User: The target is a DUF3888 domain-containing protein from Solitalea canadensis.

Target sequence: MKSRKYGFILVVILIFCLNYKDCFSQTMDSVRVYAVHMNILYRWSLTKALIPGAVEPIVLTDSNRLNKLYSSIIDSVRTGKGKKIKSNYPFDLRLYFEFFENGMVTKEIGFTAQNEMFVNRCLYPYDKQKLKCLDEYIPDLTVTLGVK

Starting binder: PDYDAMTKDELAAFIEAGEDIDLEGDALLTRFLLYGDGSAEWRRLARRLFEIARRKDPDFARPAQ

Modelled complex:
Amino acid sequence: MKSRKYGFILVVILIFCLNYKDCFSQTMDSVRVYAVHMNILYRWSLTKALIPGAVEPIVLTDSNRLNKLYSSIIDSVRTGKGKKIKSNYPFDLRLYFEFFENGMVTKEIGFTAQNEMFVNRCLYPYDKQKLKCLDEYIPDLTVTLGVK
Amino acid sequence: PDYDAMTKDELAAFIEAGEDIDLEGDALLTRFLLYGDGSAEWRRLARRLFEIARRKDPDFARPAQ
Repeated sequence: MKSRKYGFILVVILIFCLNYKDCFSQTMDSVRVYAVHMNILYRWSLTKALIPGAVEPIVLTDSNRLNKLYSSIIDSVRTGKGKKIKSNYPFDLRLYFEFFENGMVTKEIGFTAQNEMFVNRCLYPYDKQKLKCLDEYIPDLTVTLGVK
Repeated sequence: PDYDAMTKDELAAFIEAGEDIDLEGDALLTRFLLYGDGSAEWRRLARRLFEIARRKDPDFARPAQ
């Protein structure tokens, strides 16, 4: 009788720990956002290394909203299947997101002057009008980008 | 300047000095891409480089047509 009680308690604790672990593992600490007007031509391609020279980043630290921000981009802005890109693909960025977990960038999303979207190392088609849904998370984002 | 021969620290010091930056060709940008690691230091160096470039080239950034 006591061993059945402890066995049930252990199973309940394990189920709780597994669920808690899953919830915790989806938490992002912060996001760094670089946004530049889509229609400005620069002498240089705004690579990941250079875009910090064009604009000061916006940093968001409200972790409760960051998963929703990421999901809004992936599920609403992106419109189709991706294709892998070469490691040396020359990006010319206008909107760039760095999502942090435990002080390290774990996810990257970029939007180029050529109307390309990438998620980490894959290119995707996207709906530019759907960028408006991100204004909820980043005030005046589409005004900054020059997207109506 | 021979950007292809510069170390990471030499390029950083060269950008900090801000003199004789050559905006022609892609040697500077190639070296910057190699060393730029997203750290606070290299983000600041990117900003300094853009300040220098804007002073040297009035058309550095302009509306698309």

Reply: All structures and effects described here are computed predictions, not measurements.

User: Do L29M, F32W and R62F compromise binding relative to the starting binder?

Reply: Yes, predicted binding falls sharply. In helix 2, M29 still touches target W44, and W32 adds a hydrogen bond to target A49's backbone. In the tail, F62 keeps its backbone bond to target L41 and packs against it. These contacts don't explain the loss.

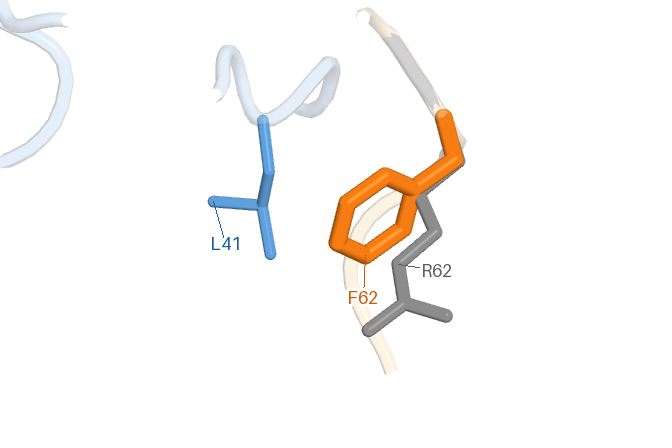
R62F beside target L41, with the old side chain gray, the new one orange and target residues blue. The close-ups each come from a single predicted structure, whose polar contacts are dashed; the text goes by what most predictions agree on, which may be fewer bonds.

User: Does the L29H, R43E, R47D variant bind less or more avidly?

Reply: Far less avidly, the model predicts, with no reliable placement. Originally, L29 touches target W44, while in helix 3 binder R43 lies near target R32 and R47 pairs with target E56. An aspartate at 47 could turn that attraction into repulsion.

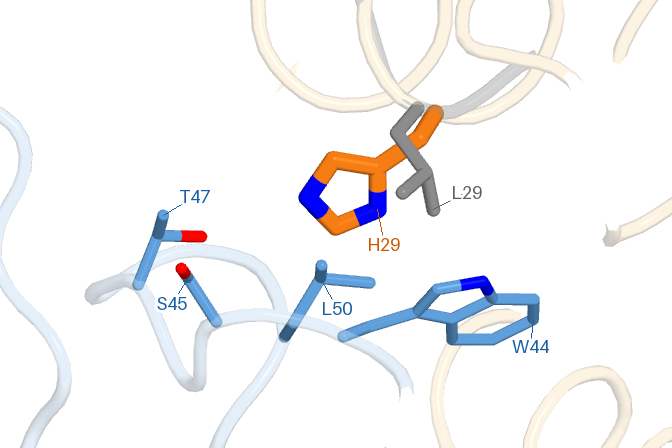
L29H overlaid on the earlier pose, near target W44, S45, T47 and L50.

User: Do E24A, G25R and W42Y reduce binding?

Reply: No, they increase predicted binding, and this becomes the baseline. A24 makes no lasting contact, but R25 lies against target W44 and L50, which glycine did not reach. In helix 3, binder Y42 gains a hydrogen bond to target A49's backbone. Binder I21 and D22 replace L23 against target R43 and W44, so the gain may reflect a wider rearrangement.

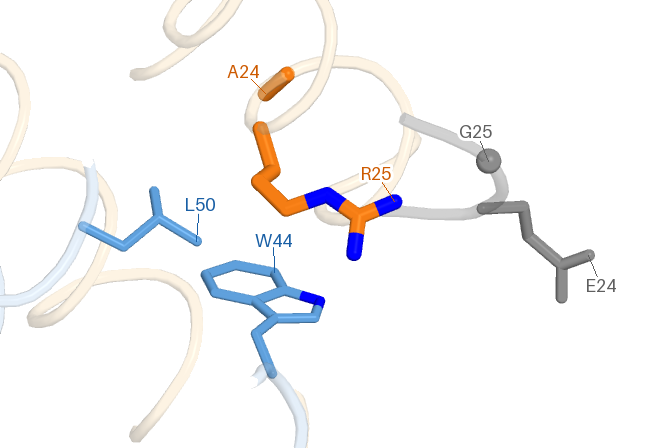
G25R and E24A near target W44 and L50, with the old binder overlaid on the new pose.

User: Verdict on T30E, F32Y and A46V?

Reply: Neutral in the prediction, so the baseline stays. Position 30 remains off the interface, and Y32 keeps target A49 but loses K48. In helix 3, the larger V46 packs against target L50, P52 and G53, where alanine only grazed the surface.

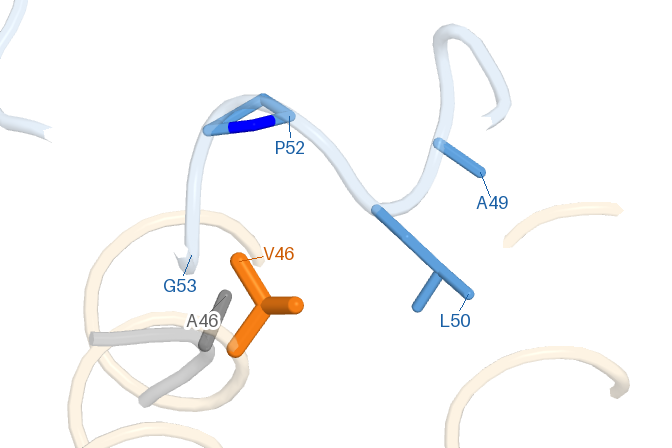
A46V among target A49, L50, P52 and G53.

User: Do G38Q, A46V and A64P make a better or a worse binder?

Reply: Neither; predicted binding stays comparable, and none is kept. The loop residue Q38 only brushes the target, and V46 reaches target L50. P64 still touches target N39 but loses L41 and the backbone bond to N39, consistent with proline lacking an amide hydrogen.

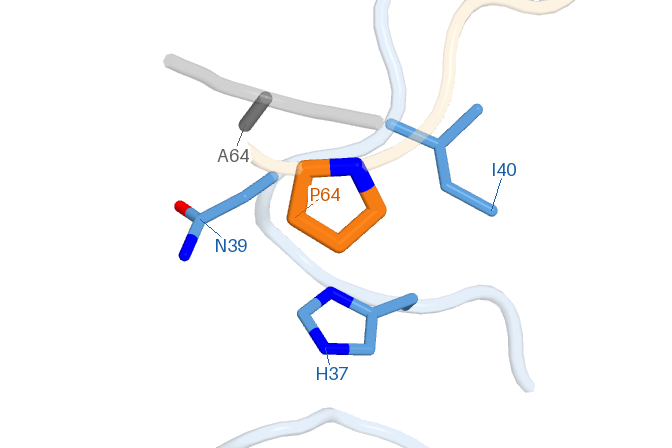
A64P near target H37, N39 and I40, with the old binder overlaid on the new pose.

User: Do A24D, R25N and Y42W compromise binding?

Reply: No, they match the baseline in the model, and it stays. N25 and binder W42 lose their target contacts, but D24 takes over from D22 in pairing with target R43, and L23 returns to target W44. Helix 2 apparently has alternative ways to cover this patch.

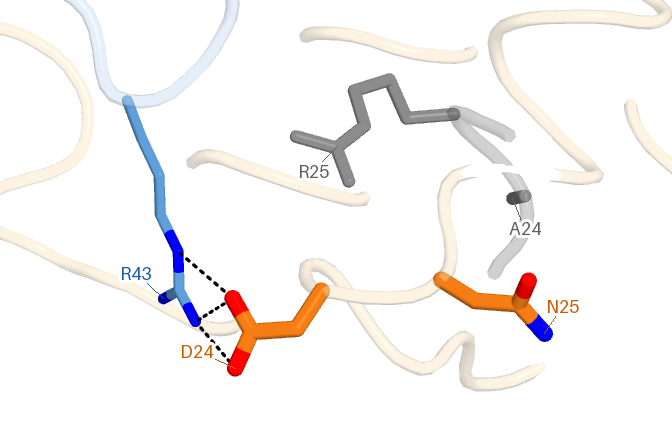
R25N and A24D near target R43, with the old binder overlaid on the new pose.

User: Does the R43V, F60T, R62K variant bind less or more avidly?

Reply: Much less avidly, by prediction. V43 still touches target P52, and K62 keeps the backbone bond to target L41. But F60 lay against target Y42, R43 and W44 and made a backbone bond to that R43, whereas the small T60 hardly makes contact. Losing the ring is the likeliest cause.

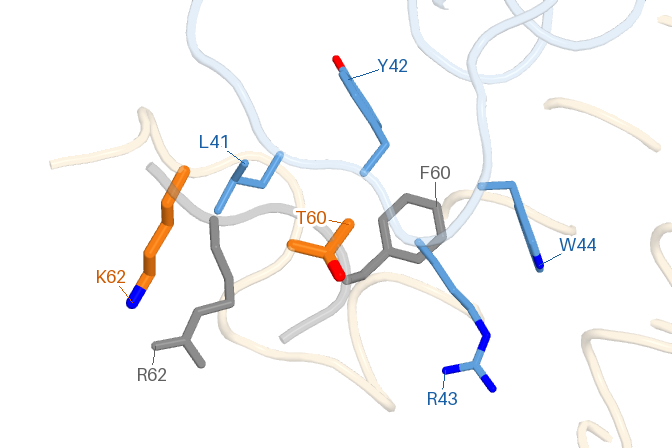
F60T and R62K beside target L41, Y42, R43 and W44.

User: Do I21V, A46E and A64D reduce binding?

Reply: Yes, predicted binding drops steeply, and no convincing complex emerges. In the baseline, I21 covers target R43 and W44, A46 sits by target P52 and G53, and A64 touches target N39 and L41. Adding charges beside these uncharged patches may be costly.

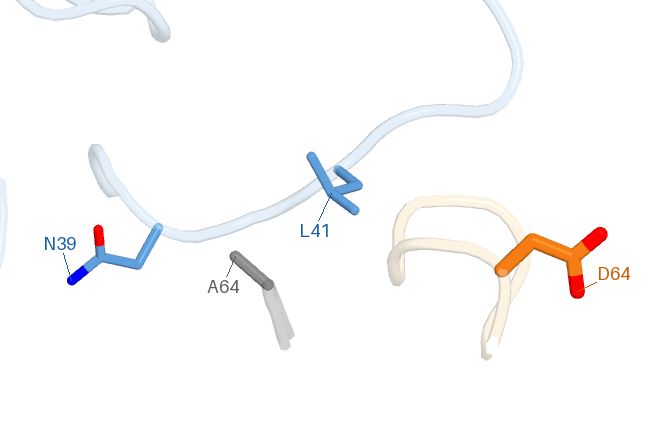
A64D overlaid on the earlier pose, near target N39 and L41.

User: Verdict on Y42V, F50Y and A61V?

Reply: Strongly detrimental, as modelled. V42 loses target A49, and V61 adds target I40 while nearby A64 loses its backbone bond. In helix 3, Y50 keeps phenylalanine's contacts with target W44, L46, L50, G53 and A54, but brings a hydroxyl that may suit this greasy pocket poorly.

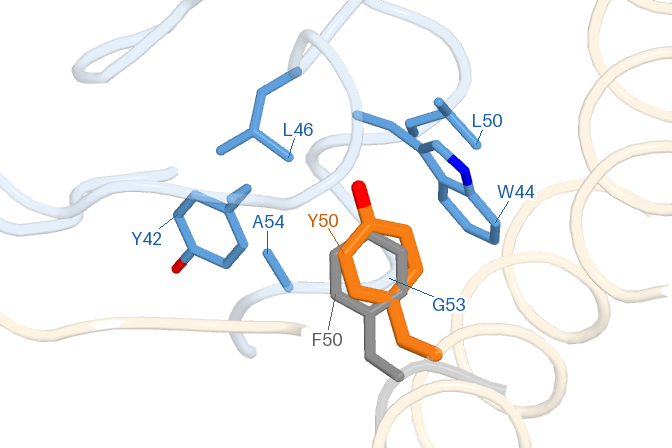
F50Y among target Y42, W44, L46, L50, G53 and A54.

User: Do D22E, L29Y and Y42K make a better or a worse binder?

Reply: A much worse predicted binder. The longer E22 still hydrogen-bonds to target W44 but loses the salt bridge to target R43. Y29 gives up leucine's contact with target L50, and K42 loses target A49. Several losses may add up.

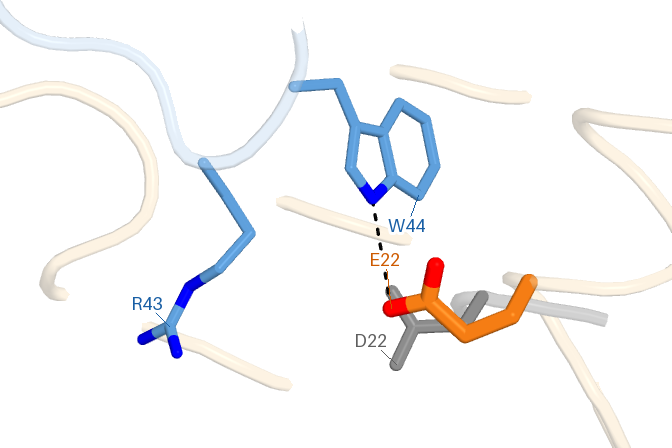
D22E beside target R43 and W44.

User: Do R47L, L49H and R54V compromise binding?

Reply: Yes, severely, and the model cannot place the binder with confidence. These helix 3 swaps remove the arginine paired with target E56, put a polar ring where leucine met target W44, and remove the arginine bonded to target A54's backbone. Any could matter.

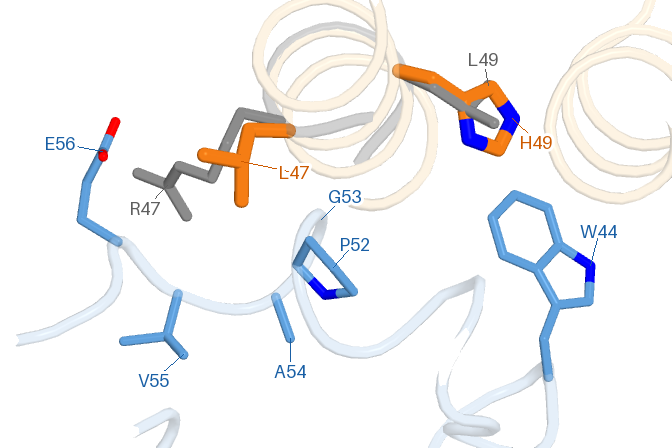
R47L and L49H overlaid on the earlier pose, near target W44 and P52 through E56.

User: Does the I21P, D22P, L49F variant bind less or more avidly?

Reply: Far less avidly in the prediction. F49 still meets target W44, but both prolines lose their predecessors' hold on target R43 and W44. Proline cannot replace aspartate's charge, and consecutive prolines may distort helix 2.

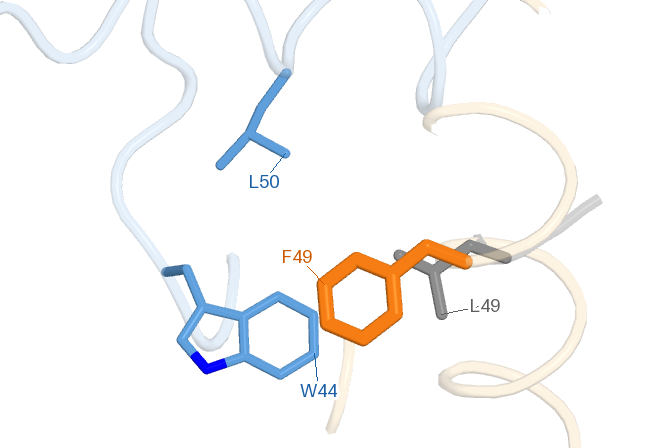
L49F beside target W44 and L50.

User: Do R25M, F50M and P63W reduce binding?

Reply: Yes, they reduce predicted binding. M25 keeps arginine's partners, and W63 adds tail packing against target H37, N39 and I40. M50, however, loses target W44, L46 and A54, suggesting that a flexible chain fills the pocket less well than a ring.

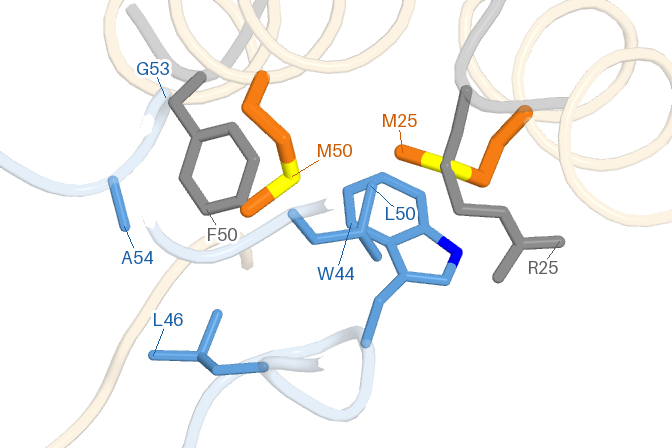
F50M and R25M near target W44, L46, L50, G53 and A54.

User: Verdict on I21M, L49I and R62E?

Reply: Detrimental, the model says. I49 keeps target W44, and E62 keeps the backbone bond to target L41. M21 holds W44 but slips off target R43, and D22's salt bridge disappears too, which may explain the decline.

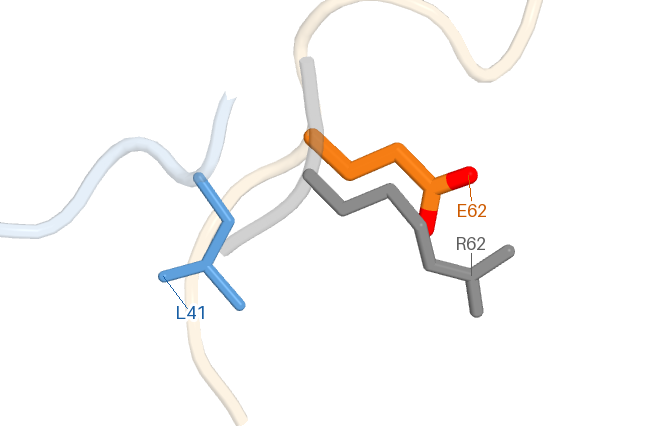
R62E beside target L41.

User: Do F32Y, A46V and A64P make a better or a worse binder?

Reply: A better predicted binder, and the new baseline. Y32 retains target A49, V46 packs against target L50, P52 and G53, and P64 trades its backbone bond and target L41 for contact with target H37 alongside N39. Each swap appeared earlier in a neutral round, so the benefit may depend on the combination.

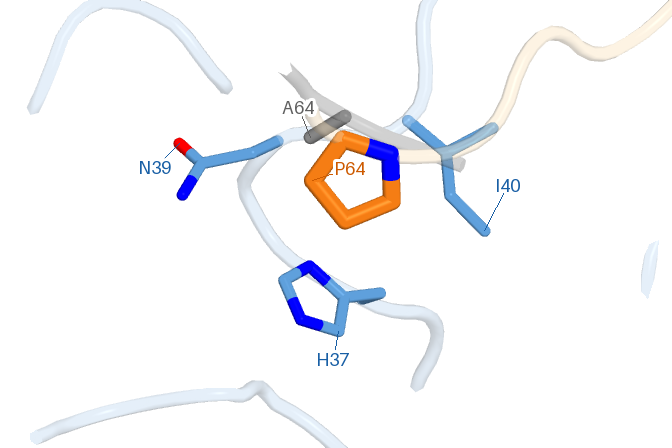
A64P near target H37, N39 and I40, with the old binder overlaid on the new pose.

User: Do F60L, A61M and R62L compromise binding?

Reply: Yes, predicted binding weakens. M61 adds target I40, but L60 loses target Y42 and W44 and the backbone bond to target R43, while L62 loses its bond to target L41. The tail seems to loosen, again in a variant without F60.

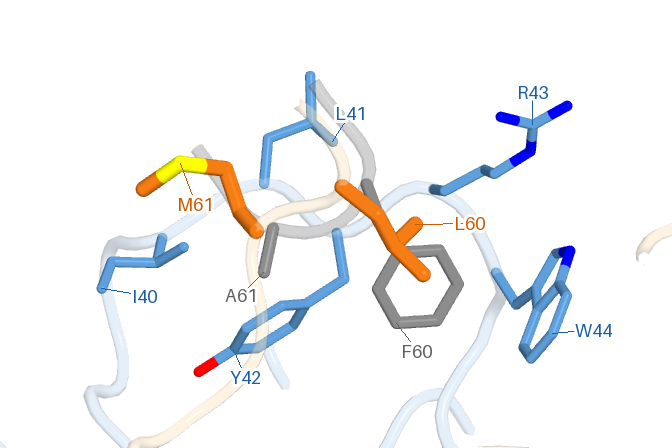
F60L and A61M beside target I40, L41, Y42, R43 and W44.

User: Does the L28V, V46E, P63A variant bind less or more avidly?

Reply: Much less avidly, as predicted. V28 in helix 2 and A63 in the tail lose only faint contacts. E46 bonds to target L50's backbone but loses P52, and binder Y42 loses its hydrogen bond. As with A46E, a carboxylate probably suits this nonpolar spot poorly.

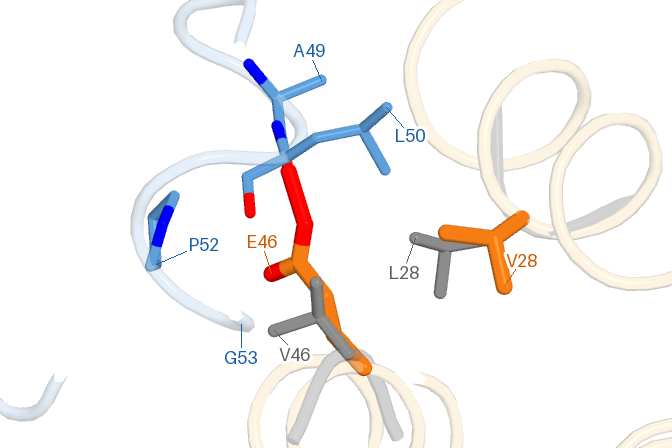
V46E and L28V near target A49, L50, P52 and G53.

User: Which design comes out best?

Reply: The one carrying E24A, G25R, W42Y, F32Y, A46V and A64P. It has a confidently modelled interface and far better predicted binding than the start.

Final binder: PDYDAMTKDELAAFIEAGEDIDLARDALLTRYLLYGDGSAEYRRLVRRLFEIARRKDPDFARPPQ

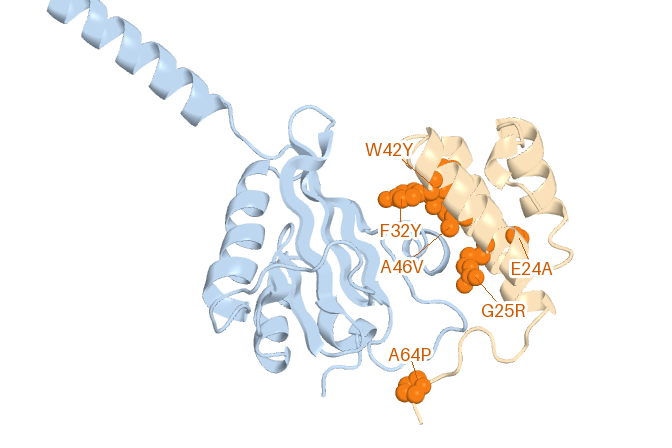
The final complex, with the target pale blue, the binder pale orange and changed side chains as orange spheres.

User: What does this target want from a binder?

Reply: The predictions favor nonpolar cover for target W44 and L50. Binder F50 fills the central pocket, with L49, A53 and I21 around W44, L29 and R25 against L50, and a small nonpolar residue such as V46 beside target P52 and G53. In the tail, they favor aromatic F60, and backbone bonds from positions 60 and 62 to target R43 and L41.

Around that core, they favor complementary charges: binder D22 and D57 for target R43, and binder R47 for target E56. Binder positions 24, 25 and 42 can accommodate alternatives when changed together.

They disfavor glutamate at 46, replacing F50 or F60, prolines at 21 and 22, and losing R47. Since every swap comes in a group, these individual preferences are inferences, and extra contacts alone do not ensure better predicted binding.